Mutating a nanobody against a Helicobacter HP0268 domain

The target was the HP0268 domain-containing protein from Helicobacter: MDFKLAKSTSQSAETTITLKEIQESVKDQEKFFYFSNENNHKDLLKIVEQFNKSGRSAYLREAKFGLDEKEYIYELHII

The starting nanobody, numbered sequentially along its chain, was: QVKLEESGGGLVQAGGSLRLSCAASGRSISTFNFGWFRQTPGKERELVAAILATNYFTHYADSVKGRFTISRDNAKSTVYLQMNSLKPEDTAVYYCAAGDTETGDGYWGPGTQVTVSS

Predicted starting complex, target first:
């Protein structure tokens, strides 16, 4: 399952990331990931579940930048 | 309370550049997320770029990819939008918006007009 990353620069191409790639990137370190609002929230919660099963804390929230309910990206924080 | 005020708009020829500023007053902006939005008459307001308090993560709309850069200077309580390679379709009122990550309160500026002539 591929998750769509939020575009982090004005020139970045659209990229995706898998759960395995997230796990390899995190290892034992605190990390943040940012996902497009085009992802299904329930699917992103599966990432949280997998880290919790491995004994790690992970939190998913909507990062909003105004009052508009449609203007957000997902923030995944793994501790 | 936070007050936002945009500046730097004006008339510019196609291919030109402008730098918008959003000055925040009232309190520190270190815990605020910011967005630049724009609106043309008869259309819905659209996101241009956002910058988060966390890690200063930036996000851009597809329509401005490669031409605009958002940045922030917390010491000066100011957020910037550098606009390069401007096109007539970039003509709009540009608004700064802020979201307080601690309270959930939102704030908007009054907007600044950007007009790009062909």
């Amino acid at each position: 399952m591929d998750f769509k990353l939020a575009k982090s620069t004005s020139q970045s191409a659209e990229t995706t990331i898998t759960l395995k790639e997230i796990q390899e990137s995190v290892k034992d370190q605190e990390k943040f990931f940012y996902f497009s609002n085009e992802n299904n929230h329930k699917d992103l919660l599966k990432i949280v579940e997998q880290f919790n099963k491995s004994g790690r804390s992970a939190y998913l929230r909507e990062a909003k930048f105004g009052l508009d309910e449609k203007e957000y990206i997902y923030e995944l924080h793994i501790i | 309370q936070v007050k936002l005020e945009e500046s730097g708009g004006g008339l510019v020829q196609a291919g030109g550049s402008l730098r918008l500023s959003c000055a925040a007053s009232g309190r520190s902006i270190s815990t605020f997320n910011f967005g630049w939005f724009r609106q043309t008459p008869g259309k819905e307001r659209e996101l241009v770029a956002a910058i988060l308090a966390t890690n200063y993560f930036t996000h851009y709309a597809d329509s401005v990819k490669g031409r605009f850069t958002i940045s922030r200077d917390n010491a000066k309580s100011t957020v910037y939008l550098q606009m390069n390679s401007l096109k007539p379709e970039d003509t709009a009122v540009y608004y700064c918006a802020a979201g307080d990550t601690e309270t959930g309160d939102g704030y908007w500026g009054p907007g600044t007009q950007v007009t790009v002539s062909s």

All structures and outcomes here were computed, and no affinity was measured.

The first design applied N33T, F57A and A97V, one in each CDR, to the starting template and was predicted to weaken binding. Neither nanobody could be placed reliably on the target, so contacts offered no explanation.

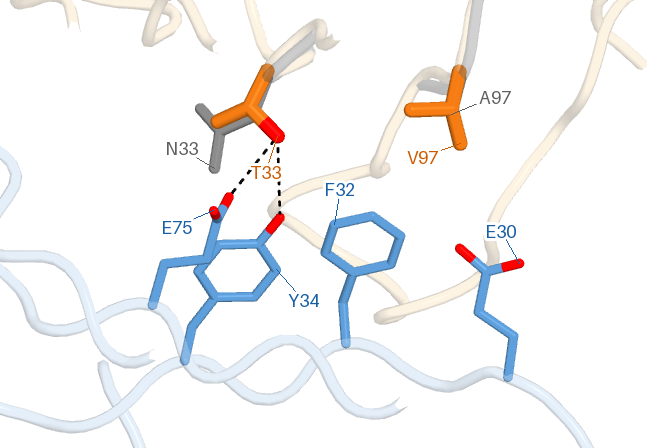
N33T and A97V near target F32, Y34 and E75, with the old binder laid onto the new pose (old side chains gray, new orange, target blue). Throughout, dashed lines are the polar contacts of just the one model drawn; a bond that most other predictions lack is treated as absent in the text.

With G35R, L52W and A98G, predicted affinity was compromised. The mutations added bulk in CDR1 and CDR2 and removed a methyl group in CDR3, but the binding mode stayed uncertain.

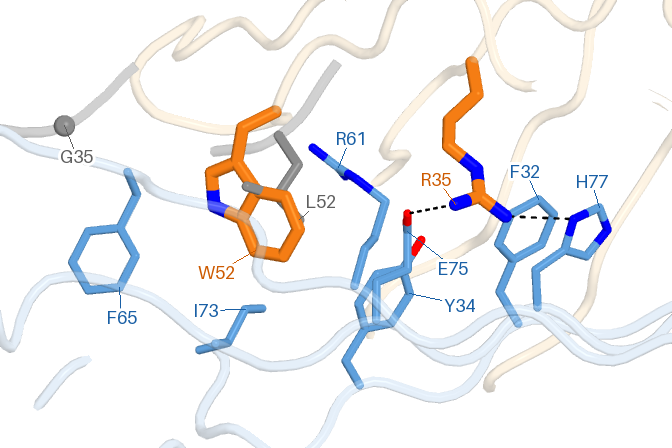
L52W and G35R near target Y34, F65 and I73.

Against the template, T58Q, H59D and G99L were computed to be worse. They made CDR2 more acidic and CDR3 more hydrophobic, again without a dependable model of the complex.

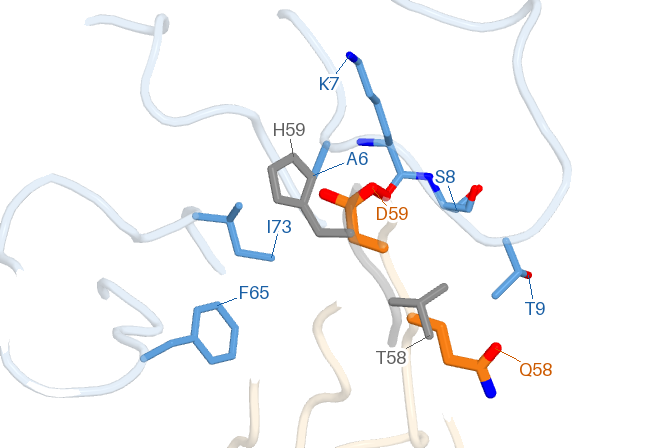
H59D and T58Q near target K7, S8 and F65.

A50V and A97W likely meant worse binding, by prediction. Enlarging these alanines in CDR2 and CDR3 left the placement unresolved, and the starting sequence remained the template.

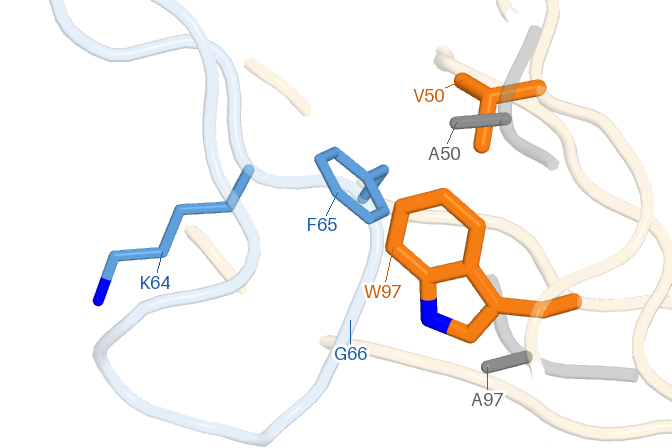
A97W and A50V near target K64, F65 and G66.

On the next prediction, L52I and T101D made binding stronger, and a defined complex emerged. In CDR2, I52 rested against A63 and I73 on the target's strands, nonpolar partners suited to its branched side chain. In CDR3, D101 formed a salt bridge with target R61. Neither mutation could be credited alone, and both entered the template.

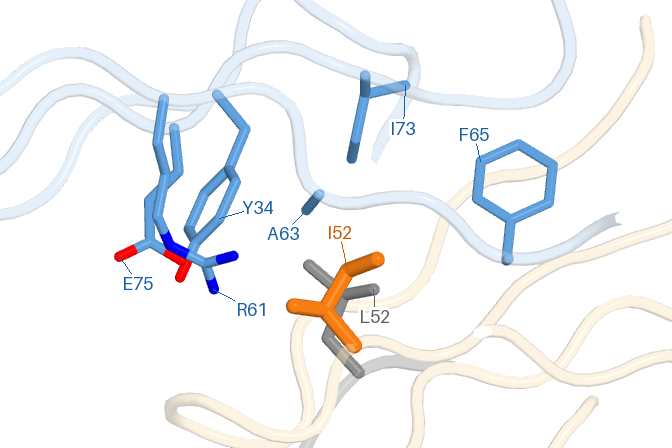
L52I near target Y34, A63 and I73.

Predicted affinity for N33E, F34Y and D101A was compromised. In CDR1, N33 had lain against target K64 and F65 and hydrogen-bonded to the K64 backbone. Glutamate, which cannot donate such a bond, kept only F65 and paired with target R61, whose salt bridge to binder position 101 was gone. Binder position 34 still only grazed F65, while I52 lost target A63. The replacement salt bridge apparently could not offset these losses.

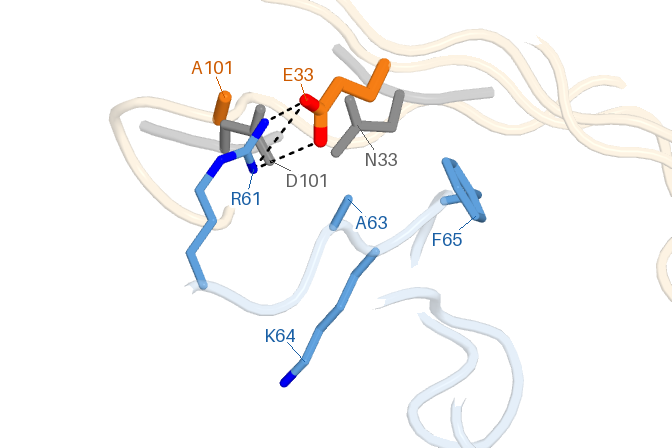
N33E and D101A near target R61, K64 and F65.

Relative to the template, F34M, F57I and A97I were computed to be far worse, and the defined complex disappeared. Binder F34 and A97 had hardly reached the target, but F57 in CDR2 had nestled among target A6, S8, Y34 and I73. Losing that flat ring was a plausible cause, although the other mutations might have disturbed the nanobody's fold.

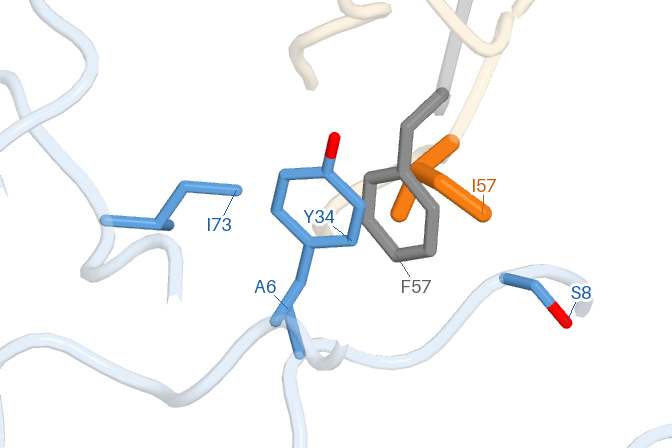
F57I near target A6, S8, Y34 and I73.

For T54R, G99N and D101T, the prediction was essentially no change. In CDR2, T54 had hydrogen-bonded to target Y34, R61 and E75. Arginine traded those bonds for a salt bridge with E75, at the price of sitting near the positive R61. Binder N99 made fuller contact with target K64 and F65, while T101 gave up the R61 salt bridge. Gains and losses may have cancelled, and the template was kept.

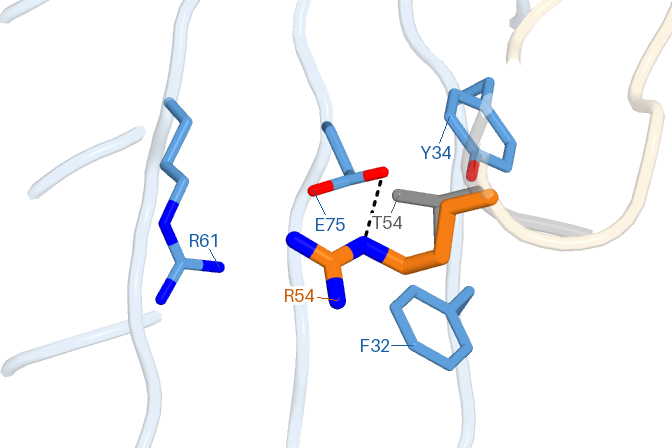
T54R near target F32, Y34, R61 and E75.

I52L, F57S and A97S were predicted to make binding much weaker, leaving no reliable placement. Position 52 reverted to leucine, and a small polar serine replaced the ring that had met target Y34 and I73. This again cast suspicion on the loss of F57 without isolating it.

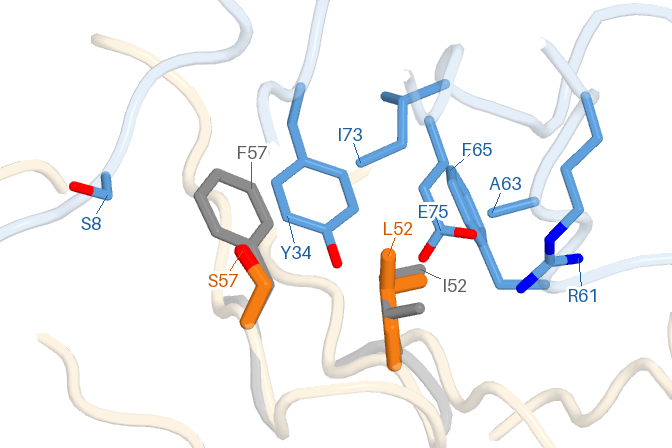
I52L and F57S near target Y34, A63 and I73.

With F34Y, G35K and D101Y, predicted affinity was severely compromised, and the complex became uncertain. Tyrosine removed the charge that had paired with target R61, but earlier designs had stayed in place without it, and with F34Y. Lysine may therefore have crowded the spot beside target F65 where binder G35 had sat.

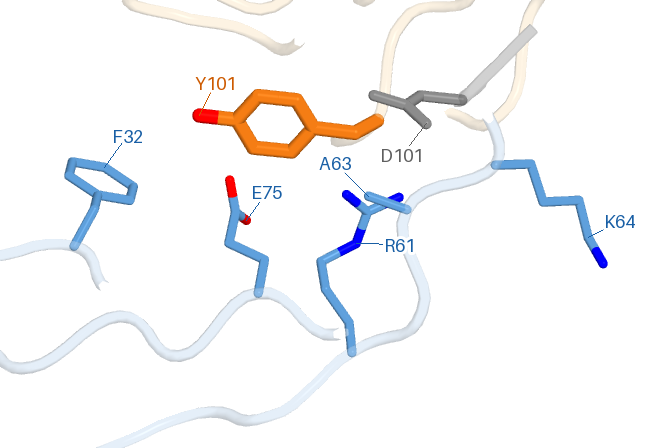
D101Y near target R61, K64 and E75.

Compared with the template, A53N, T58R and G99A were computed to be better. Alanine's methyl group turned a glancing CDR3 contact into packing against target K64 and F65, while binder F37 gained target G66 and binder H59 gained F65. N53 found no lasting partner, and R58 lost threonine's hydrogen bond to the target S8 backbone. Closer packing around F65 seemed the likeliest benefit, and all three mutations were carried forward.

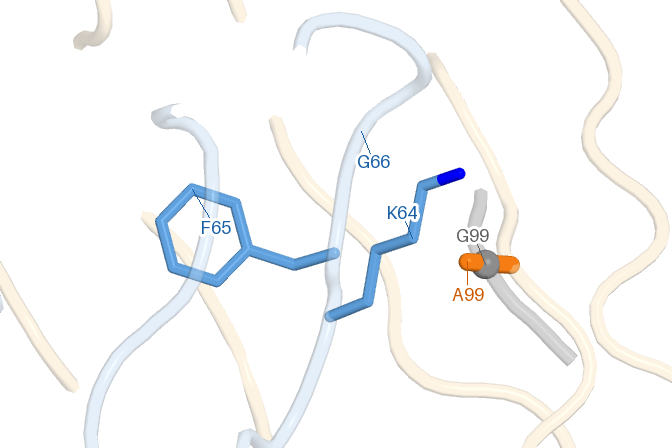
G99A near target K64, F65 and G66.

N33S and F34V likely meant far worse binding, with no dependable complex predicted. Binder F34 had only brushed target F65, whereas N33 had contacted both K64 and F65. Serine may have been too short to preserve the hydrogen bond to the K64 backbone.

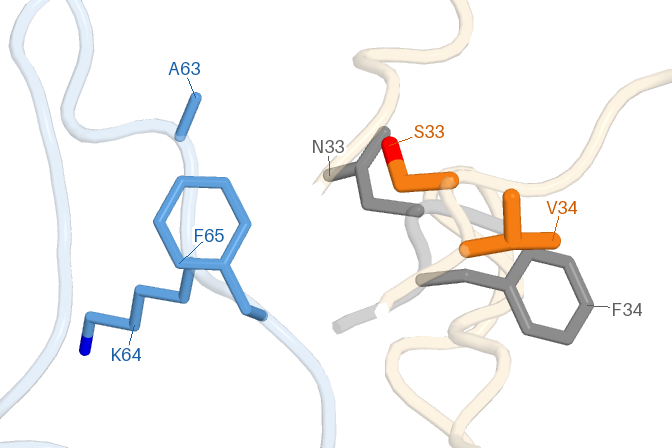
N33S and F34V near target A63, K64 and F65.

Combining N33S and F34V with E102R was also predicted to make binding much weaker than the template's. E102 in CDR3 had lacked a stable target partner, and reversing its charge did not restore a defined complex.

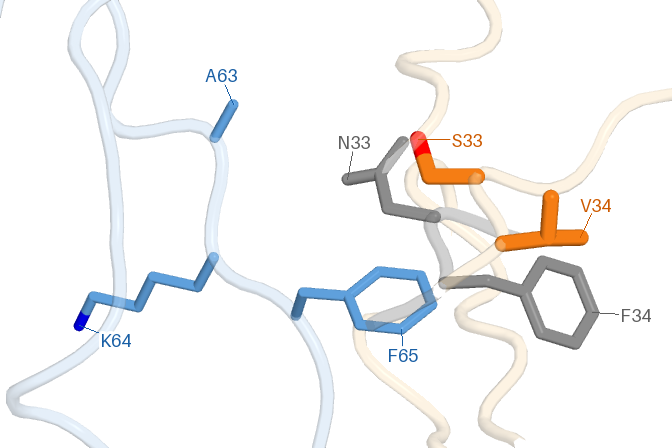
N33S and F34V beside target K64 and F65.

Predicted affinity for I52L, T54R and G104D was about unaltered. Leucine kept target A63 and I73 and added Y34, so isoleucine was not essential in this setting. R54 again paired with target E75 beside the repelling R61, and D104 in CDR3 turned a faint contact with target K64 into a salt bridge. The new charge pairs brought no net gain, and the template stood.

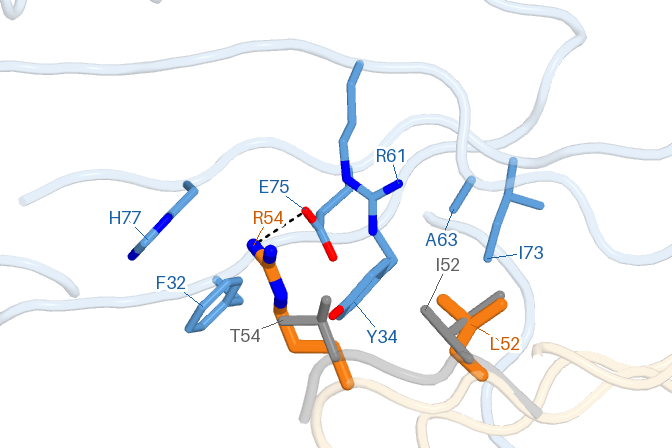
T54R and I52L near target R61, I73 and E75.

Against the template, F34V, Y56G and E102R were computed to be better. Their own contacts did not explain this: V34 still only skimmed target F65, and positions 56 and 102 had no persistent partners. Binder N53 gained a hydrogen bond to target R61, perhaps because glycine let CDR2 relax. All three entered the template, and the tolerance of F34V and E102R pointed to N33S as the earlier liability.

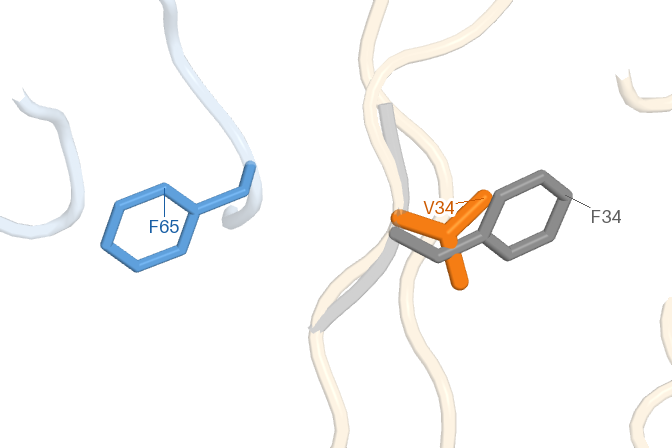
F34V near target F65.

The prediction for T54N and F57Y was far worse binding, without a trustworthy placement. Threonine had combined packing against target F32 and E75 with hydrogen bonds to R61 and E75, a fit asparagine might not reproduce. Tyrosine kept the ring at position 57 but added a hydroxyl that may not have fitted among target A6, S8, Y34 and I73.

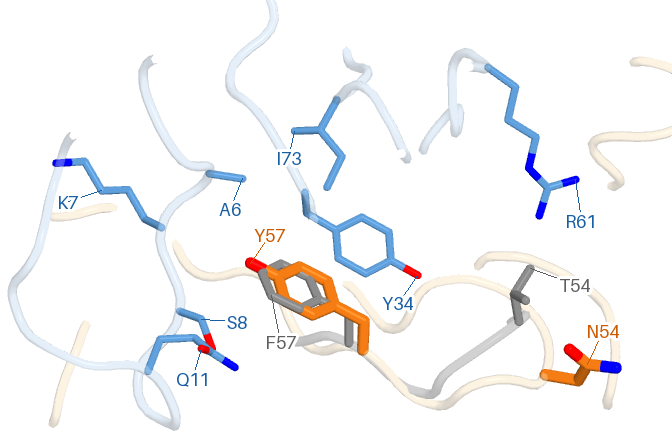
F57Y and T54N near target Y34, R61 and I73.

T54I and F57I were predicted to make binding much weaker, and the complex was again unresolved. Isoleucine offered no side-chain hydrogen bonds to target R61 and E75 at position 54, and no flat face for target Y34 and I73 at position 57. Either loss could have been responsible.

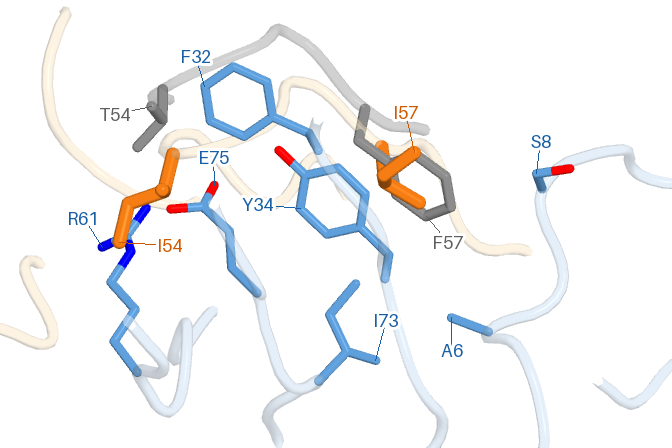
F57I and T54I near target Y34, I73 and E75.

With G35D and G106L, predicted affinity was severely compromised, and no reliable complex remained. Binder G35 had made a backbone-to-backbone hydrogen bond with target F65, while G106 in CDR3 had only brushed target L67. As with lysine earlier, a large charged side chain at position 35 may have blocked this close approach, though G106L could have contributed.

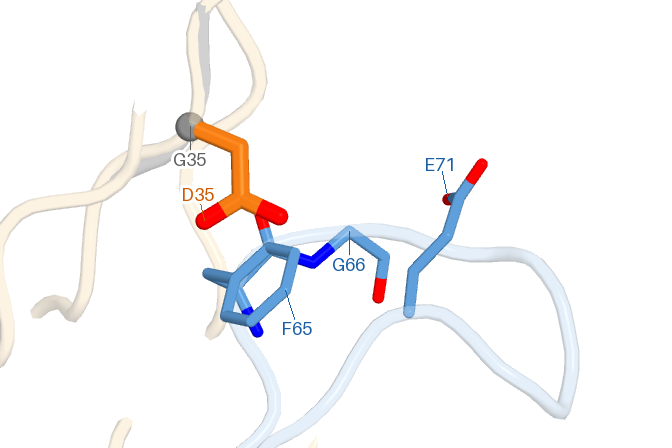
G35D near target F65, G66 and E71.

The best design thus carried F34V, L52I, A53N, Y56G, T58R, G99A, T101D and E102R. It had a confidently modelled interface and was predicted to bind far better than the start: QVKLEESGGGLVQAGGSLRLSCAASGRSISTFNVGWFRQTPGKERELVAAIINTNGFRHYADSVKGRFTISRDNAKSTVYLQMNSLKPEDTAVYYCAAADDRTGDGYWGPGTQVTVSS

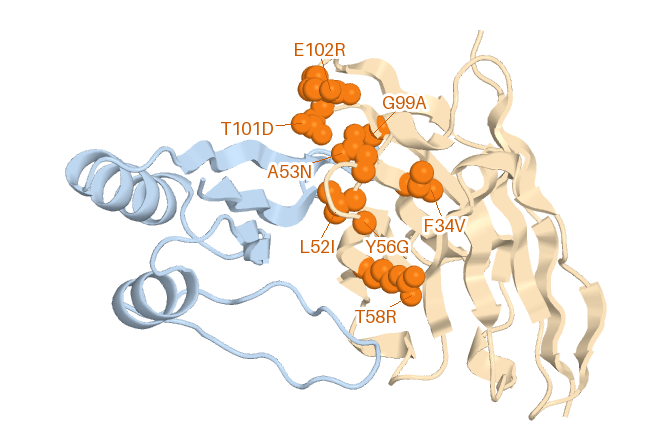
The final complex, with the target pale blue, the binder pale orange and side chains that differ from the start as orange spheres.

The predictions favored a binder that enclosed target F65, using N33, F37, L47, A50, H59 and A99, with glycine at position 35 for a close backbone approach and asparagine at 33 to bond with the K64 backbone. On the target's strands, they favored phenylalanine at binder position 57 against Y34 and I73, and isoleucine or leucine at 52 against A63 and I73.

Polar groups completed the modelled interface. Binder N53, T54 and D101 engaged target R61, and T54 also bonded to E75, although arginine at 54 and loss of the D101 charge were tolerated in combination with other mutations. In the framework, untested by mutation, R45 paired with target D68 and E71, and D62 with target K7.

The predictions disfavored designs that replaced binder N33, F57 or A97, put large charged residues at 35, or put asparagine or isoleucine at 54. Because these mutations always came with others, each warning remained an inference. Overall, the models favored preserving the close fit around target F65 and I73 over adding salt bridges.